Substitutions in a nanobody against a bacterial DUF4258 domain-containing protein

Target, a bacterial DUF4258 domain-containing protein: MQYFFSEHVFRRMAERSFSPNTIKEVIQNGKTIKEYPDDTPYPSRLILGYDGNRPIHVVSAYDQDDDMEYIITVYEPDTQLWTSDFTKRRN

Starting nanobody (the binder), numbered sequentially along its chain: QLQLVESGGGLVQAGGSMRLSCAASRNIDFMSVGWHRQAPGKQRELVAKILFVRTDYADSVKGRFTISRDNTKNTVYLQMNSLKVEDTAVYYCAAFDYEEDRTYWGQGTQVTVSS

Backbone model:
């Protein structure tokens, strides 16, 4: 498994103190809370994980041909926009 | 909020080439960006899509059209070669923001291919 970190993701990591290992941990062991099965060229998913008590959302796409995980974006979910378990958007 | 502005459309002879641009008002390098087109009396259809370095094309344009992006300019391009009358349509840029779960659309640019 290889991981692709875009310049956007690196900027977000620096701004919010996310390490590459934390993001990989979320992809490997986190909870998939939304899927985008129609994304092309490869389907993507929104994954919830934690760095200690800190919730993290990772959006990634898996390229099965190259065994590559493309990290699309990473962010800490806003409690004003997400339910208290961080799995659903508030209405 | 995100503004997308298409440019580069116009009149071109069949067999010719044209390059469309989609300029974004902010960074879109984490977004899925695509070109769609709508001919008179037809449904809007996906033409090309790009996410990072991965691209996908409608069968009708494979080998003739190339989508690309320049993230330093927040711009996505559609290079159209070997144009056919059937390519006549309004071409729309669309970007999907995974954080907002939202699609943004441009206003469109007319491409007319004459025989």
């Amino acid at each position: 498994m290889q991981y692709f970190f875009s310049e956007h993701v690196f900027r977000r990591m620096a701004e919010r103190s996310f390490s590459p290992n934390t993001i990989k941990e979320v992809i490997q062991n986190g909870k998939t809370i939304k899927e985008y099965p129609d994304d092309t060229p490869y389907p993507s998913r929104l994954i919830l994980g934690y760095d200690g008590n800190r919730p993290i959302h990772v959006v990634s796409a898996y390229d099965q041909d190259d065994d590559m995980e493309y990290i699309i974006t990473v962010y800490e979910p806003d409690t004003q926009l997400w339910t208290s378990d961080f799995t659903k958007r508030r209405n | 909020q995100l503004q997308l502005v298409e440019s580069g459309g116009g009149l071109v002879q069949a067999g010719g080439s044209m390059r469309l641009s989609c300029a974004a008002s902010r960074n879109i390098d984490f977004m899925s960006v695509g070109w769609h087109r709508q001919a008179p009396g037809k449904q809007r259809e996906l033409v090309a899509k790009i996410l990072f370095v991965r691209t996908d094309y409608a069968d009708s344009v494979k080998g003739r059209f190339t989508i690309s992006r320049d993230n330093t300019k927040n711009t996505v391009y559609l290079q159209m070669n070997s144009l056919k009358v059937e390519d006549t349509a309004v071409y729309y840029c669309a970007a999907f923001d995974y954080e907002e779960d939202r699609t943004y659309w441009g206003q469109g640019t007319q491409v007319t291919v004459s025989s």

All structures and binding changes were predicted computationally, and none was confirmed by measurement.

Trial 1 made D29→R in the binder's CDR1, where aspartate lay against target H8. Relative to the starting baseline, the substitution was predicted to strongly disfavor complex formation. The variant could not be placed reliably on the target, so no contacts explained the result, although repulsion from nearby target R11 was a possibility.

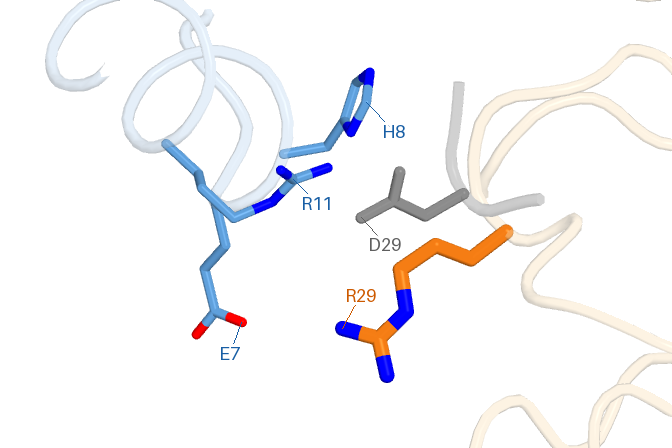
D29→R near target E7, H8 and R11, with the old side chain gray, the new one orange and target residues blue. In every panel, a dashed line is a polar contact in that particular model; the text goes by what most predictions agree on, which may be fewer bonds.

Trial 2 made F52→L in CDR2, where the ring touched target F4, S6, Y70, I71 and I72. The variant showed better predicted binding and became the baseline. Leucine kept target F4, Y70 and I72, while binder F30 gained target T73. A smaller hydrophobic side chain may have let the binder settle more comfortably against these strands.

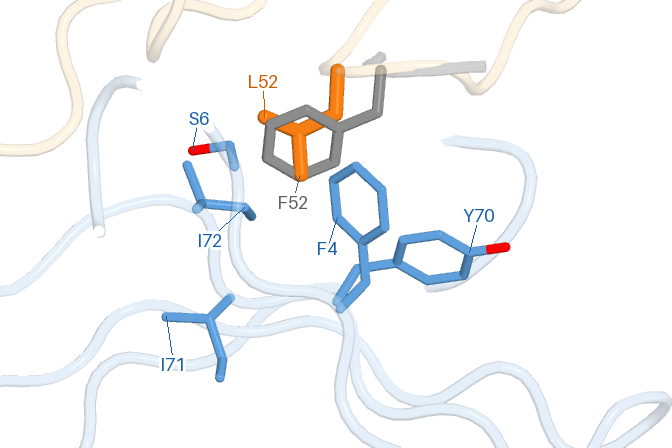
F52→L beside target F4, Y70 and I72.

Trial 3 made Y98→L in CDR3, where tyrosine contacted target Y36, V59 and I72 and hydrogen-bonded to target D39. Compared with the baseline, it produced looser predicted binding. Leucine retained the hydrophobic contacts but lost target D39, and binder D56 separated from target T40. The site apparently rewarded a polar group as well as nonpolar bulk.

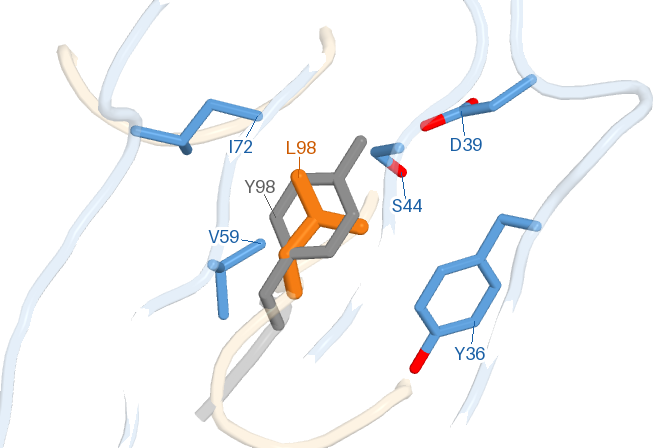
Y98→L among target Y36, D39, V59 and I72.

Trial 4 made E99→Y in CDR3, replacing a glutamate that formed a salt bridge with target R12, hydrogen-bonded to target T73 and touched target Y75. The predicted interface was worse than the baseline's. Tyrosine rested against target Y75 and L81 and kept a backbone hydrogen bond to target R89, which probably could not repay the loss of both polar side-chain interactions.

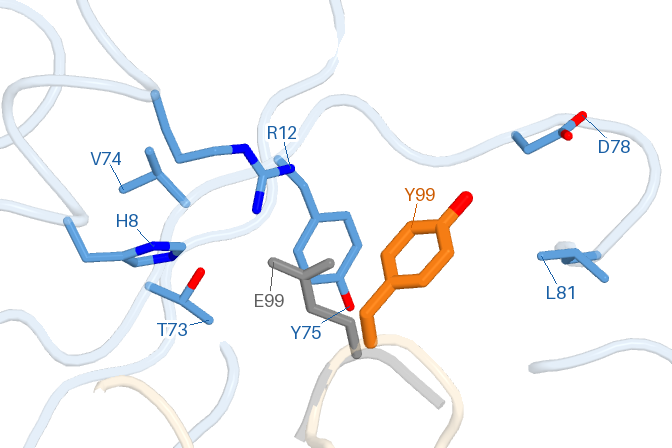
E99→Y near target R12, T73, Y75 and L81.

Trial 5 combined L52→V, Y98→F and D101→R. Leucine had touched target F4, Y70 and I72, tyrosine had bonded to target D39, and the CDR3 aspartate had paired with target K34. Set against the baseline, predicted binding was far inferior. Valine lost target I72, phenylalanine lacked the hydrogen-bonding hydroxyl, and arginine paired with target D39 instead of K34. Any of these changes could have contributed.

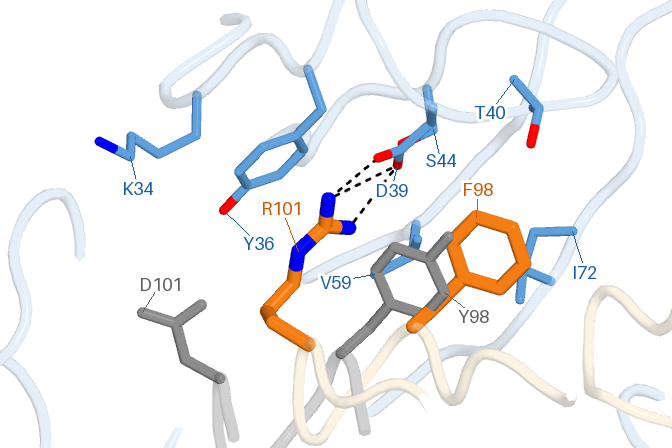
Y98→F and D101→R near target K34, Y36, D39 and I72.

Trial 6 made F30→Y in CDR1, where the ring lay against target H8 and T73. With this substitution, the modelled interaction was strengthened, and the variant became the baseline. Tyrosine kept both neighbors, while binder R54 lost touch with target Y42. The hydroxyl may have suited the polar surroundings, but no new contact explained the gain.

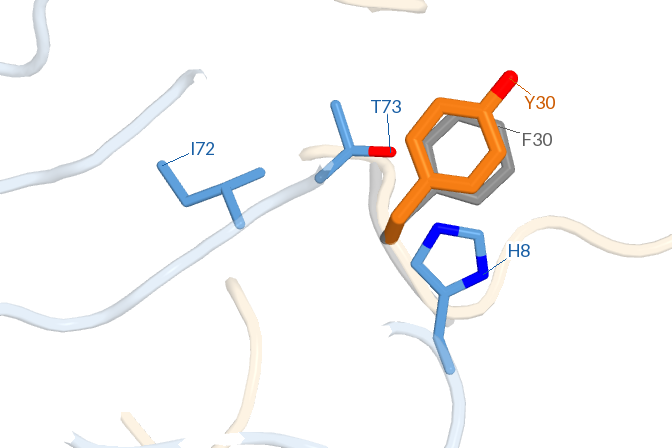
F30→Y beside target H8, I72 and T73.

Trial 7 made L51→F in CDR2, where leucine touched target I72. Relative to the baseline, predicted complex formation seemed essentially unaffected. Phenylalanine met the same residue, and contacts shifted around it: binder K49, R54 and D101 gained hydrogen bonds, while binder D56 lost one and L52 left target I72. Gains and losses may have cancelled, and L51 stayed.

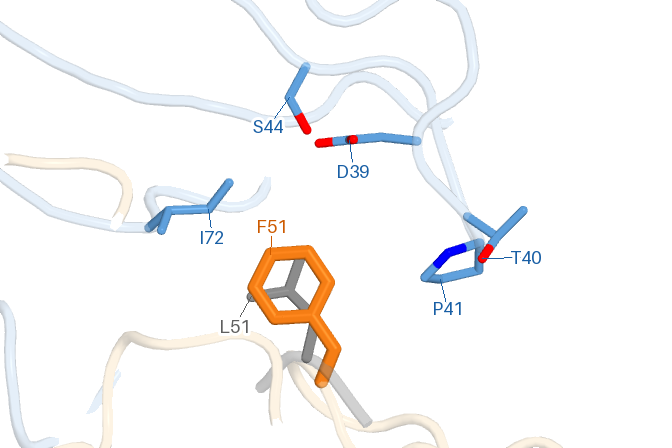
L51→F near target D39, T40 and I72.

Trial 8 made R54→S in CDR2, where arginine leaned on target P41 and Y70. The variant showed roughly unchanged predicted binding and was not kept. Serine reached only target P41, suggesting that the long, charged side chain had brought little net benefit to this baseline.

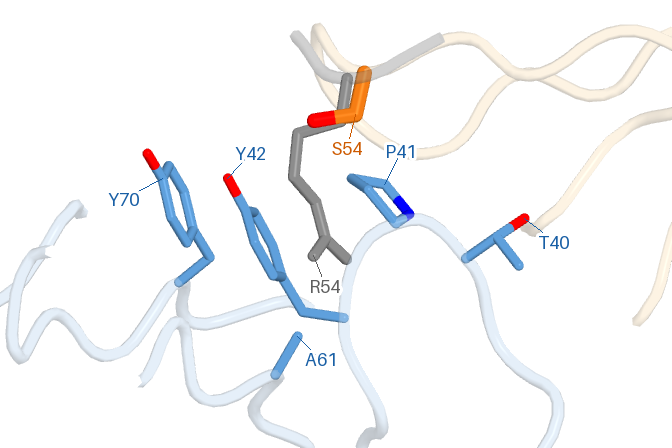
R54→S near target P41, Y42 and Y70.

Trial 9 paired L51→F, beside target I72, with D101→Q, at the salt bridge to target K34. Compared with the baseline, the pair produced much looser predicted binding. Phenylalanine added target D39, while glutamine hydrogen-bonded to target K34 and Y36 and touched W82. Because L51→F alone had been neutral, losing the charge at binder position 101 was the likelier cause, though the substitutions may have interacted.

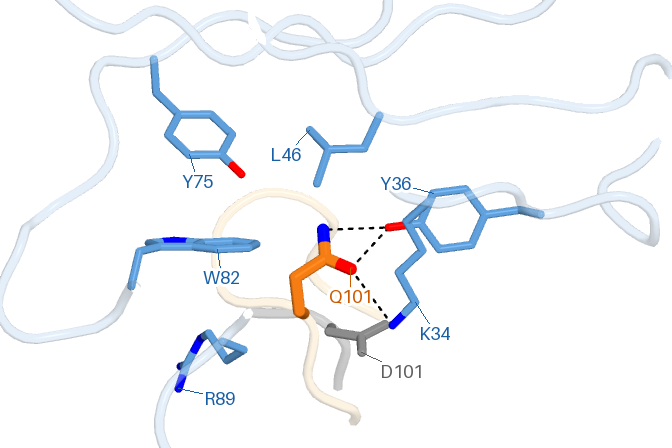
D101→Q near target K34, Y36 and W82.

Trial 10 made L52→I at the contact with target F4, Y70 and I72. The predicted interface was about as good as the baseline's, and leucine stayed. Isoleucine lost target Y70, while binder R54 regained target Y42. This hydrophobic patch seemed to tolerate different branching in a side chain of the same size.

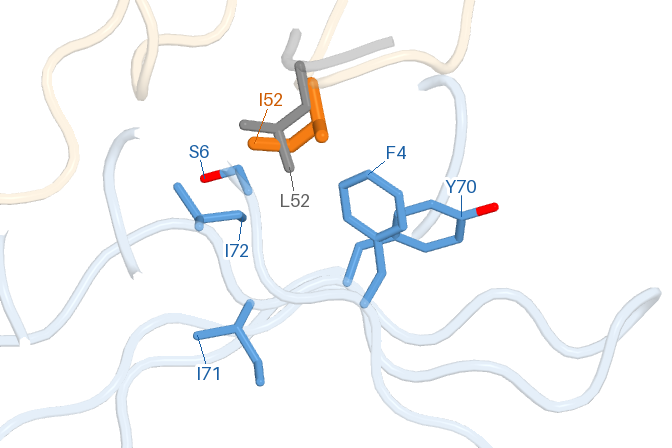
L52→I beside target F4, Y70 and I72.

Trial 11 combined Y30→F, L52→G and E99→S, changing residues that had engaged target H8 and T73, the patch around target F4, and target R12, respectively. Against the baseline, predicted binding was inferior. Phenylalanine additionally reached target V9 and R12, but glycine made no lasting contact, and serine lost the bonds to target R12 and T73. Binder D29 also lost a salt bridge it had formed with target R11. Shortening two contacting side chains plausibly hurt, though no single cause was isolated.

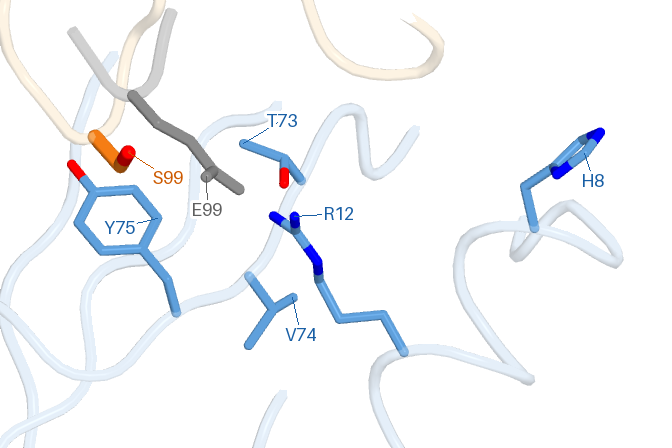
E99→S near target R12, T73 and Y75.

Trial 12 made D29→E and Y30→H. Aspartate had hydrogen-bonded to target H8 and paired with target R11, while tyrosine had touched target H8 and T73. With both substitutions, the modelled interaction was roughly preserved, and the baseline stayed. Glutamate traded those bonds for one to the backbone of target E7, and histidine added target I72. The new contacts may have offset the lost ones.

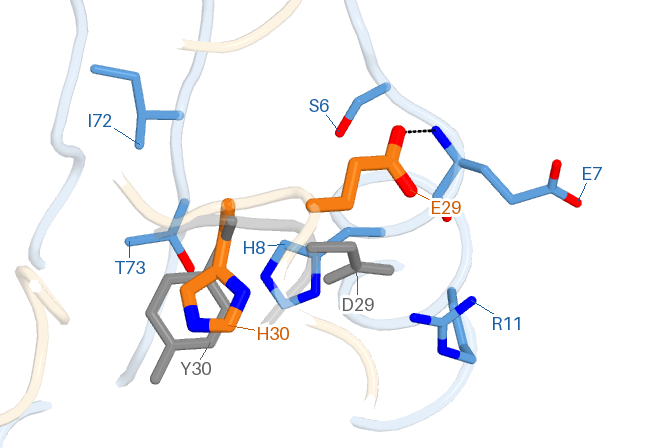
D29→E and Y30→H near target E7, H8, R11, I72 and T73.

Trial 13 made D29→W and E99→M, replacing the acids paired with target R11 and R12. Relative to the baseline, the pair was predicted to strongly disfavor complex formation. The bound arrangement was too uncertain to interpret. Removing both negative charges facing this basic helix was a plausible cause, as was the bulk of tryptophan.

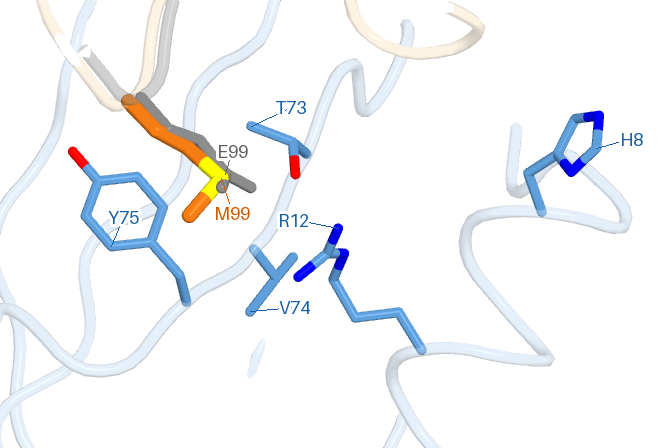
E99→M near target H8, R12, T73 and Y75.

Trial 14 combined L52→V, on the patch of target F4, Y70 and I72, with D56→L in CDR2 and Y98→H, which replaced the hydrogen-bond partners of target T40 and D39. The variant showed poorer predicted binding. Valine kept its patch, and histidine bonded to target D39 but lost target Y36. Leucine touched target T40 without being able to bond to it, one possible cost among several.

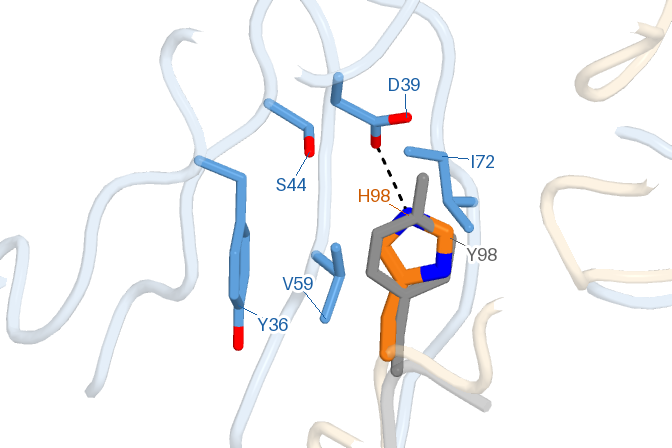
Y98→H among target Y36, D39, V59 and I72.

Trial 15 paired R54→N, beside target P41 and Y70, with Y98→H, among target Y36, D39, V59 and I72. Compared with the baseline, the pair produced tighter predicted binding, and both were carried forward. Asparagine added target Y42, while histidine kept the bond to target D39 and, this time, the contact with Y36. Binder V53 also reached target F4 and Y70. A better-seated CDR2 may have helped, but neither substitution could be credited alone.

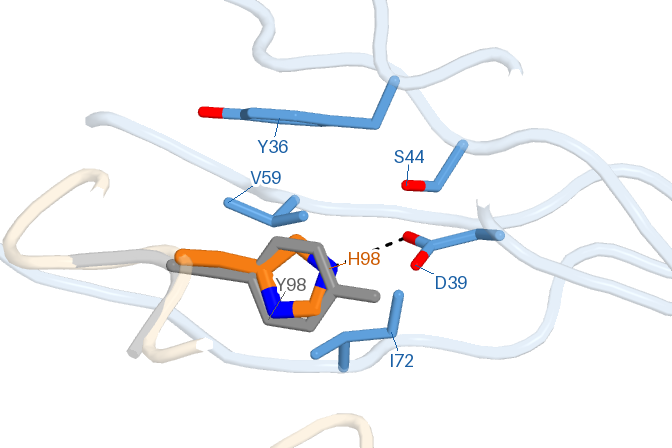
Y98→H with target Y36, D39, S44, V59 and I72.

Trial 16 made N54→L, where asparagine lay against target P41, Y42 and Y70. The predicted interface was about equal to that of the baseline, which was retained. Leucine met the same residues, and binder H98 added close contact with target D39. The site apparently accepted polar and nonpolar side chains of this size alike.

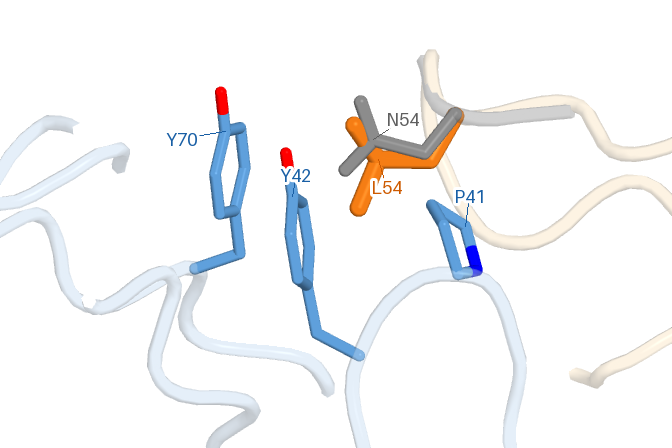
N54→L beside target P41, Y42 and Y70.

Trial 17 made E100→Y in CDR3, where glutamate only grazed target R89. Set against the baseline, predicted binding was practically indistinguishable, and the substitution was not kept. Tyrosine merely brushed target L81 and R89, probably lying too near the edge of the interface for its ring to matter.

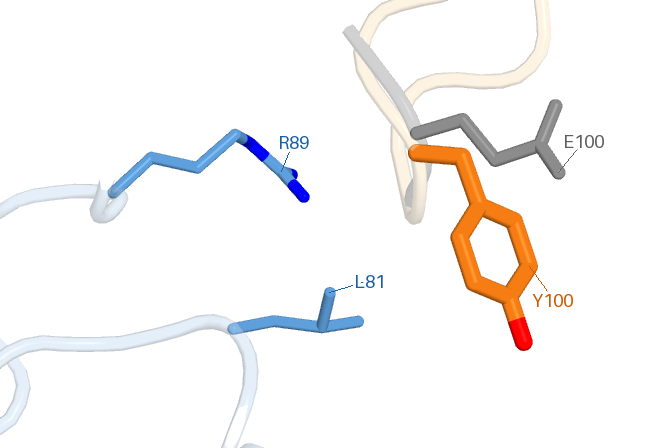
E100→Y near target L81 and R89.

Trial 18 combined N54→L, H98→Y and E100→T. Asparagine had touched target P41, Y42 and Y70, histidine had bonded to target D39, and glutamate had skimmed target R89. Once these were made, the modelled interaction was strengthened, and the variant became the baseline. The new residues kept much the same partners, but binder D101 gained a salt bridge to target R89 and a hydrogen bond to target Y36. Removing the neighboring acid may have freed that arginine to pair with D101, although E100→T was never tested alone.

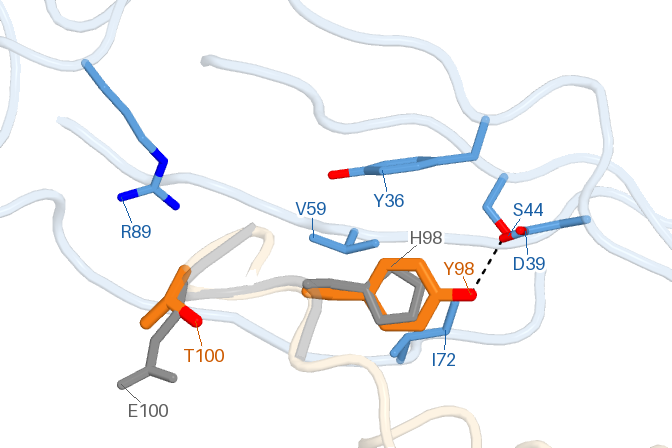
H98→Y and E100→T near target Y36, D39, I72 and R89.

Trial 19 paired K49→N, at a CDR2 lysine in only faint contact with target D39 and T40, with Y98→L, at the tyrosine bonded to target D39. Relative to the baseline, the pair was predicted to strongly disfavor complex formation. Asparagine hydrogen-bonded to target T40, but binder D56 lost its own bond there, and leucine again lost target D39. Trial 3 suggested that Y98→L accounted for at least part of the decline.

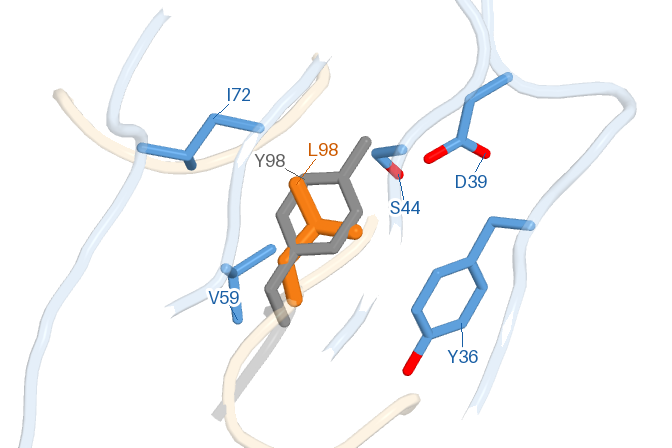
Y98→L with target Y36, D39, S44, V59 and I72.

The best design came from trial 18. It differed from the start by F30→Y, F52→L, R54→L and E100→T, with far better predicted binding and a confidently modelled interface.

Its sequence: QLQLVESGGGLVQAGGSMRLSCAASRNIDYMSVGWHRQAPGKQRELVAKILLVLTDYADSVKGRFTISRDNTKNTVYLQMNSLKVEDTAVYYCAAFDYETDRTYWGQGTQVTVSS

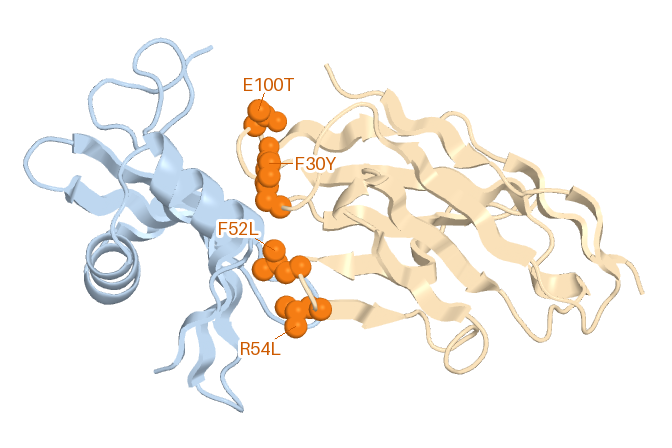
The whole final complex, with the target pale blue, the binder pale orange and side chains that differ from the start as orange spheres.

The predictions favored a binder that covered the target's hydrophobic strands and met the surrounding basic residues with acids. Binder D29 paired with target R11, binder E99 with target R12, and binder D101 with target K34 and R89. Binder position 98 did best with a ring able to hydrogen-bond to target D39, either tyrosine or histidine, while also contacting target Y36, V59 and I72. Tyrosine was preferred to phenylalanine at binder position 30, against target H8 and T73. At binder position 52, leucine or isoleucine suited the patch around target F4 and I72, flanked by binder L51 and V53, while binder D56 supplied a hydrogen bond to target T40. Binder positions 54 and 100 were more permissive, with leucine and threonine in the best combination.

The predictions argued against phenylalanine at binder position 52, leucine at 98, and removing the negative charge at 29, 99 or 101. Valine or glycine at 52, leucine at 56 and asparagine at 49 also warranted caution, although these, like the changes at 101, were tested only in combination.